The target is a response regulatory domain-containing protein from an unclassified member of the Acidobacteriota, and may be just one domain of it.

Target sequence: MEKQQPRFLAAVQDLLFVAKITAAAKRVGVAVEFVSEENRLLEKTEFSPSVVILDFNNSQFDPIALVRKLKAKPPQRQVQIIGYLSHVQQDLNREAHKAGCDLVLPRSVFSKNLDELLRQRSCHLPSSDSPGCLPDTVHDGRDQ

The starting design, an 85-residue minibinder with three helices: DNGDDDDDEEERYEFYQKLFLELRELDDPGVERFERIVDALMEIYDRLEEEGEDSEEIERRIQRMFAFALMRFLERVRRRRRRRQ

Here is the predicted structure of the unmutated complex.
Amino acid sequence: MEKQQPRFLAAVQDLLFVAKITAAAKRVGVAVEFVSEENRLLEKTEFSPSVVILDFNNSQFDPIALVRKLKAKPPQRQVQIIGYLSHVQQDLNREAHKAGCDLVLPRSVFSKNLDELLRQRSCHLPSSDSPGCLPDTVHDGRDQ
Amino acid sequence: DNGDDDDDEEERYEFYQKLFLELRELDDPGVERFERIVDALMEIYDRLEEEGEDSEEIERRIQRMFAFALMRFLERVRRRRRRRQ
């Protein structure tokens, strides 16, 4: 059936990572919205499936509490959370997993794999050799 | 860094916001060049963490290097735009 590209939301304020995510999003062909307030993030995840990128370091809010709030929502608000943190923070890593974060990565692993992370969670990746993995099949009504 | 970090952080934030807006106007090759700068800084960050340096010291060093590299990068972009006119 039809697959929809989820909303990409980033709870990230560190300029270096904002720049990295922006560059990767442009290269992959997805739109990423940067959200600086917890209430705005919770509101934006209510209406459609979302992928949330969460910086566990230097946050102005409590990222563990945010993960719990996002994962407490009913199943029809499917939220995937990709968090990153310093590789030396093993206790925080364990807490993030316990709170329900779907993927917890060291900063370097996140930054090195960012294109692939975005691409894997996008149904309409620009790298698809078949440009209409959805439109051509649906538009032509291919019965095969 | 002393006891005046709050004022310096606000000024750095405003500075980065202006530079970030200029970066949004980059074409695809410009974005790729910018990303290589970011990747290099992230590698330095990782090495400093592995060496056990203090997180505040690392962050301050990286921010200074980023600001410097970003300013040099944008100056080259502006020079190329001027030559094309």

The site centers on a target helix carrying hydrophobic Leu15, Leu16, Val18 and Ala19, then basic Lys20, Lys26 and Arg27. Nearby lie Ser86, His87 and Arg107. All structures and effects on binding here are computed predictions, not measurements. Each round alters the current lead, initially the starting design, and is compared with it.

Problem 1. Do M42Y and E49D sacrifice binding strength?

Solution. Yes, predicted strength falls, and no reliable pose emerges. In the current lead, binder Met42 nestles against target Leu16 and Phe17, while Glu49 hydrogen-bonds to target Ser86 and His87. Tyrosine may be too bulky, or aspartate too short.

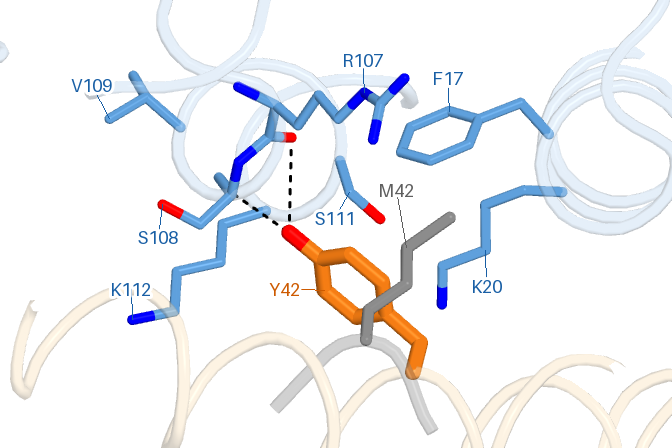
M42Y near target Phe17, Lys20 and Ser111, with the old side chain gray, the new one orange and target residues blue. These views use one predicted model apiece and draw its polar contacts as dashes; some don't hold up in repeat predictions, and the text doesn't count them.

Problem 2. Identify the impact of L26I and E49K on binding strength.

Solution. Predicted strength decreases, again without a trustworthy pose. Binder Leu26, in a loop, only grazes target Lys26. Replacing Glu49 puts a positive charge near target Arg107, a plausible but unproven cause.

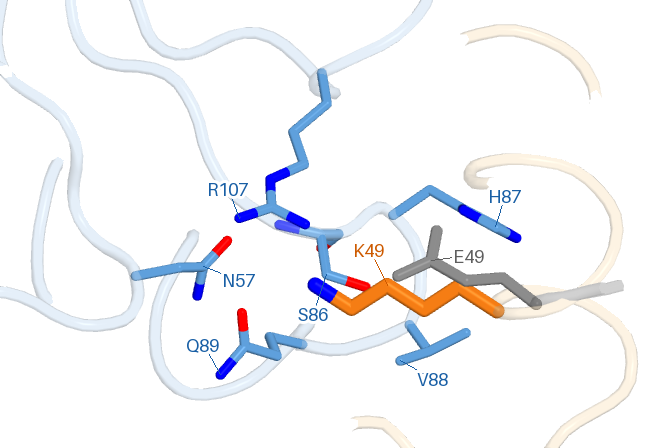
E49K, overlaid on the earlier pose, near target Ser86, His87 and Arg107.

Problem 3. Predict the direction in which L23Y and V38I shift affinity.

Solution. Upward; affinity likely rises, and this becomes the current lead. Tyr23 in the binder's first helix reaches target Ala19, where leucine only brushed Lys26. Ile38 in the second helix keeps valine's contacts with target Leu16 and Lys20, perhaps filling the space better. Either swap could be responsible.

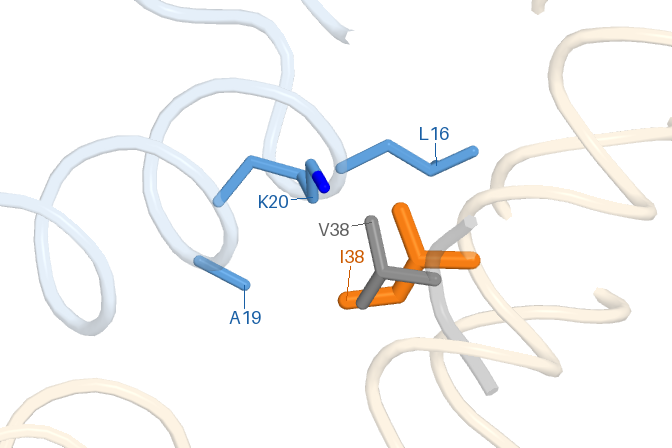
V38I beside target Leu16, Ala19 and Lys20.

Problem 4. Do F20W and L26V cost binding strength?

Solution. Yes, modelled strength drops and the pose becomes uncertain. Binder Phe20 rests on target Leu15, Val18 and Ala19, where tryptophan may not fit. Binder Leu26 makes a backbone hydrogen bond to target Lys26, which valine could disturb by reshaping the loop.

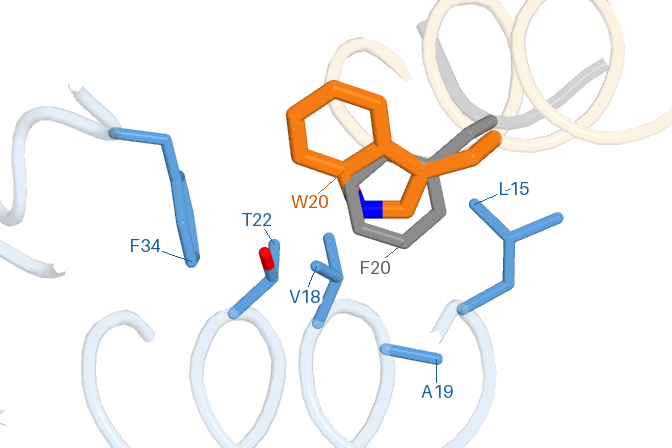
F20W near target Leu15, Val18 and Ala19.

Problem 5. Identify the impact of R24K, V31M and M42L on binding strength.

Solution. Predicted strength increases greatly, and all three swaps are kept. Binder Lys24 makes a backbone hydrogen bond to target Lys26, whereas arginine leaned on Thr22. Met31 settles against target Ala23, which valine hardly reached. Leu42 gives up target Ser111 but retains Leu16 and Phe17. Snugger hydrophobic packing may explain the gain, though no swap is tested alone.

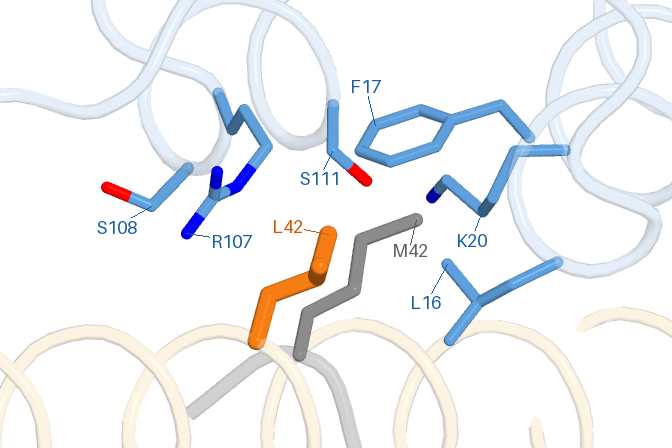
M42L beside target Leu16, Phe17 and Ser111.

Problem 6. Predict which way F20V and Y45Q move affinity.

Solution. Upward; affinity likely rises, giving a new lead. Binder Val20 holds target Leu15 and Val18 but lets go of Ala19, and Gln45 only skims target Arg107, where tyrosine lay against it. Binder Tyr13 and Gln17 now reach target Leu15, so the smaller side chain at 20 may let the first helix settle closer.

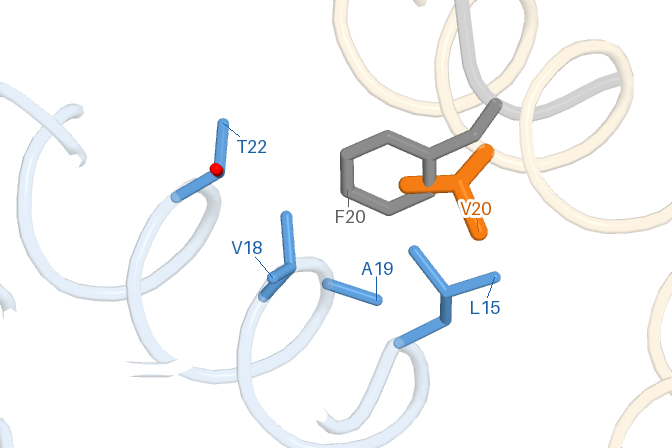
F20V beside target Leu15, Val18 and Ala19.

Problem 7. Do I62A and F66A sacrifice binding strength?

Solution. Yes, predicted strength falls sharply. In the binder's third helix, Phe66 covers target Leu15, Leu16 and Ala19, and Ile62 brushes Leu16. Neither alanine keeps a lasting contact, presumably leaving this hydrophobic patch poorly covered.

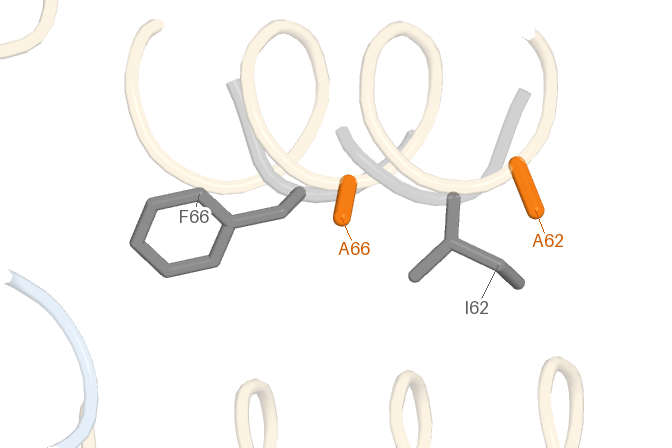
F66A and I62A, with the old binder overlaid on the new pose and no target residue close enough to draw.

Problem 8. Identify the impact of Y13R, Y23L and E50D on binding strength.

Solution. Modelled strength decreases steeply. Binder Arg13 loses tyrosine's hold on target Leu15, and Gln17 and Val20 lose that residue too. Leu23 only grazes target Ala19. Asp50 keeps glutamate's hydrogen bond to target His87 but not its packing. The blame cannot be apportioned from this round.

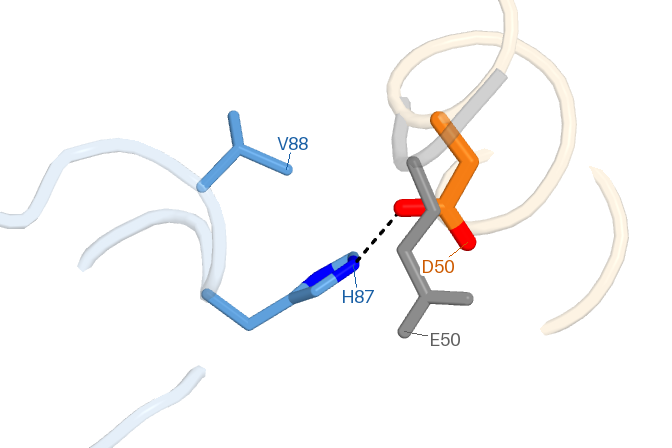
E50D near target His87 and Val88.

Problem 9. Predict the direction in which Y23L alone shifts affinity.

Solution. Upward; affinity likely rises, and this becomes the current lead. The restored leucine touches target Ala19 as tyrosine did. Binder Val20 moves from target Leu15 to Ala19, while Glu35 gains target Ala23 and Leu41 gains Leu16, suggesting a better overall fit. In hindsight, round 3 probably benefits from V38I, and round 8 suffers from Y13R, E50D or both.

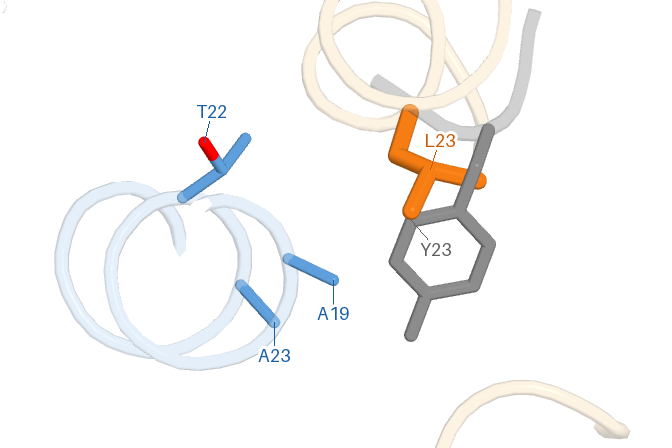
Y23L near target Ala19, Thr22 and Ala23.

Problem 10. Do Y13E and E49R give up binding strength?

Solution. Yes, a great deal is predicted to be lost, and the pose shifts. Binder Tyr13 hydrogen-bonds to the backbone of target Gln13 and lies against Leu15; glutamate does neither. Binder Glu49 bonds to target Ser86 and forms a salt bridge with Arg107, whereas arginine meets Asn57 and probably repels Arg107.

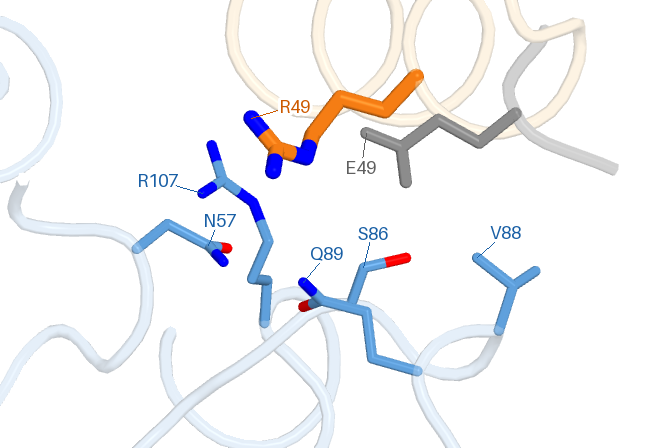
E49R near target Asn57, Ser86 and Arg107.

Problem 11. Identify the impact of Q63M and F66W on binding strength.

Solution. Computed strength decreases greatly. Binder Met63 cannot replace glutamine's hydrogen bond to target Asp14. Trp66 keeps only target Leu16, losing Leu15 and Ala19. Together with round 7, this suggests that phenylalanine is the size this patch accommodates.

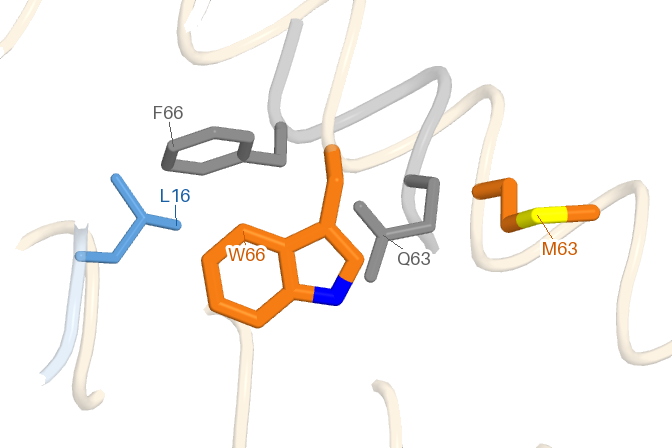
F66W and Q63M near target Leu16, with the old binder overlaid on the new pose.

Problem 12. Predict which way D27W moves affinity.

Solution. Downward; affinity likely drops a long way. Asp27, in a binder loop, hardly meets target Lys26, while tryptophan lies against both Ala23 and Lys26. The added contact does not explain the loss.

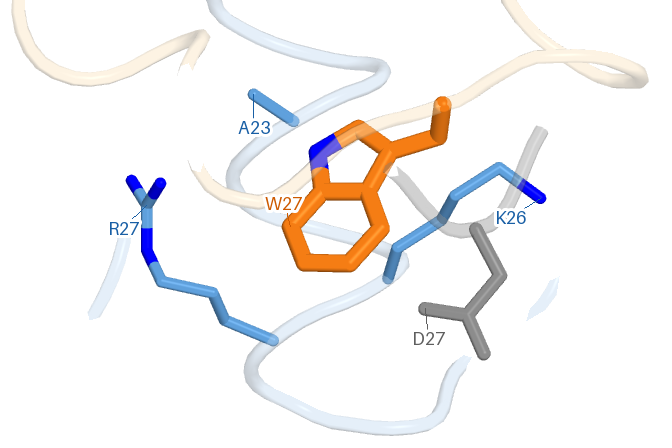
D27W near target Ala23, Lys26 and Arg27, with the old binder overlaid on the new pose.

Problem 13. Do V20I and E50R sacrifice binding strength?

Solution. Yes, predicted strength falls heavily. Binder Ile20 keeps target Val18 but loses Ala19, and Tyr13 comes away from target Gln13 and Leu15. Arg50 abandons glutamate's hydrogen bond and packing with target His87. Extra bulk at 20, reversed charge at 50 or both may be responsible.

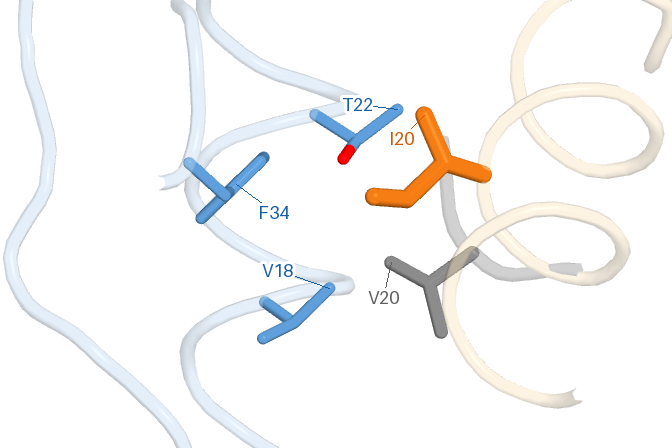
V20I near target Val18 and Thr22, with the old binder overlaid on the new pose.

Problem 14. Identify the impact of Y16M, D27Y and Q45Y on binding strength.

Solution. Predicted strength is essentially unaffected, and the current lead stays. Binder Met16 skims target Leu15, as tyrosine did. Tyr27 and Tyr45 make fuller contact with target Lys26 and Arg107 respectively, but binder Glu35 loses its salt bridge to target Lys20, and Leu41 leaves Leu16. Gains and losses may cancel.

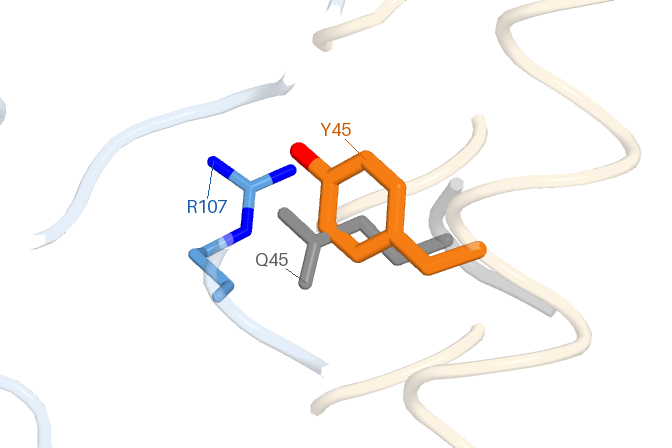
Q45Y beside target Arg107.

Problem 15. Predict the direction in which Y13S, M31N and L41F shift affinity.

Solution. Downward; affinity likely drops sharply. Binder Ser13 loses target Gln13 and Leu15, Asn31 loses methionine's light touch on target Ala23, and Phe41 meets target Leu16 less fully than leucine did. Every replacement of Tyr13 accompanies a large predicted loss, which implicates its ring without isolating it.

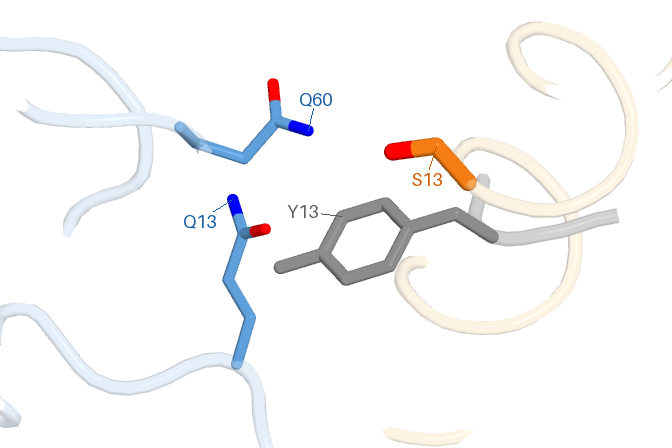
Y13S near target Gln13 and Gln60, with the old binder overlaid on the new pose.

Problem 16. Does Q45E sacrifice binding strength?

Solution. Yes, modelled strength declines. Binder Glu45 forms a salt bridge with target Arg107, which glutamine only brushed, but Glu49 loses its own bridge to that arginine and Leu41 slips off target Leu16. The new acid seems to compete for a partner that is already engaged.

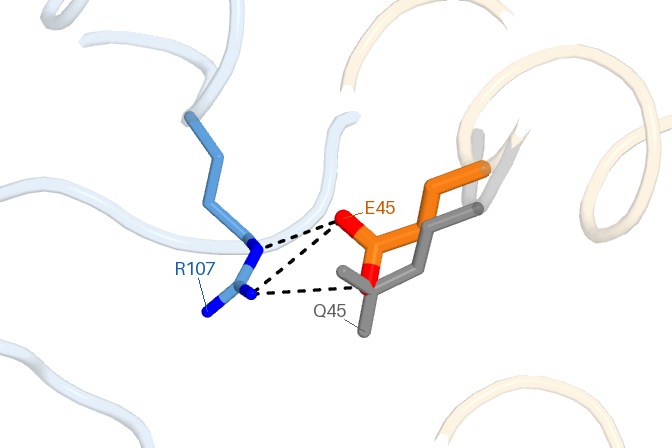
Q45E beside target Arg107.

The best design overall comes from round 9. It carries F20V, R24K, V31M, V38I, M42L and Y45Q, has a confidently modelled interface, and is predicted to bind far better than the start.

Final sequence: DNGDDDDDEEERYEFYQKLVLELKELDDPGMERFERIIDALLEIQDRLEEEGEDSEEIERRIQRMFAFALMRFLERVRRRRRRRQ

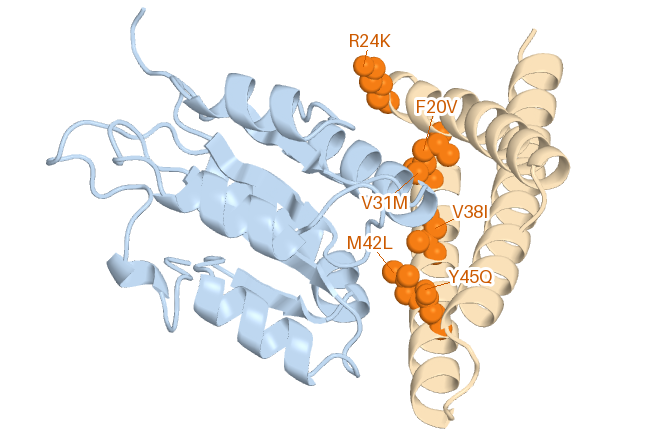
The final complex, with the target pale blue, the binder pale orange and side chains that differ from the start as orange spheres.

The predictions favor close-fitting hydrophobic cover for target Leu15, Leu16, Phe17, Val18 and Ala19. On the binder, that means valine at 20, aliphatic side chains at 23, 38, 41, 42 and 62, phenylalanine at 66, and tyrosine at 13, which offers both a ring and a hydrogen bond.

Around this core they favor polar partners: binder Glu35, Asp39 and Glu43 for target Lys20, Arg27 and Lys112; Asp46, Glu49 and Glu50 for target Ser86, His87 and Arg107; and Gln63 for target Asp14. Binder position 45 does better uncharged.

The clearest swaps to avoid, each tested alone, are tryptophan at 27, glutamate at 45 and tyrosine at 23. Combined swaps also argue against replacing Tyr13, resizing Phe66, enlarging 20, putting a ring at 42, and shortening or reversing the charge of the acids at 49 and 50.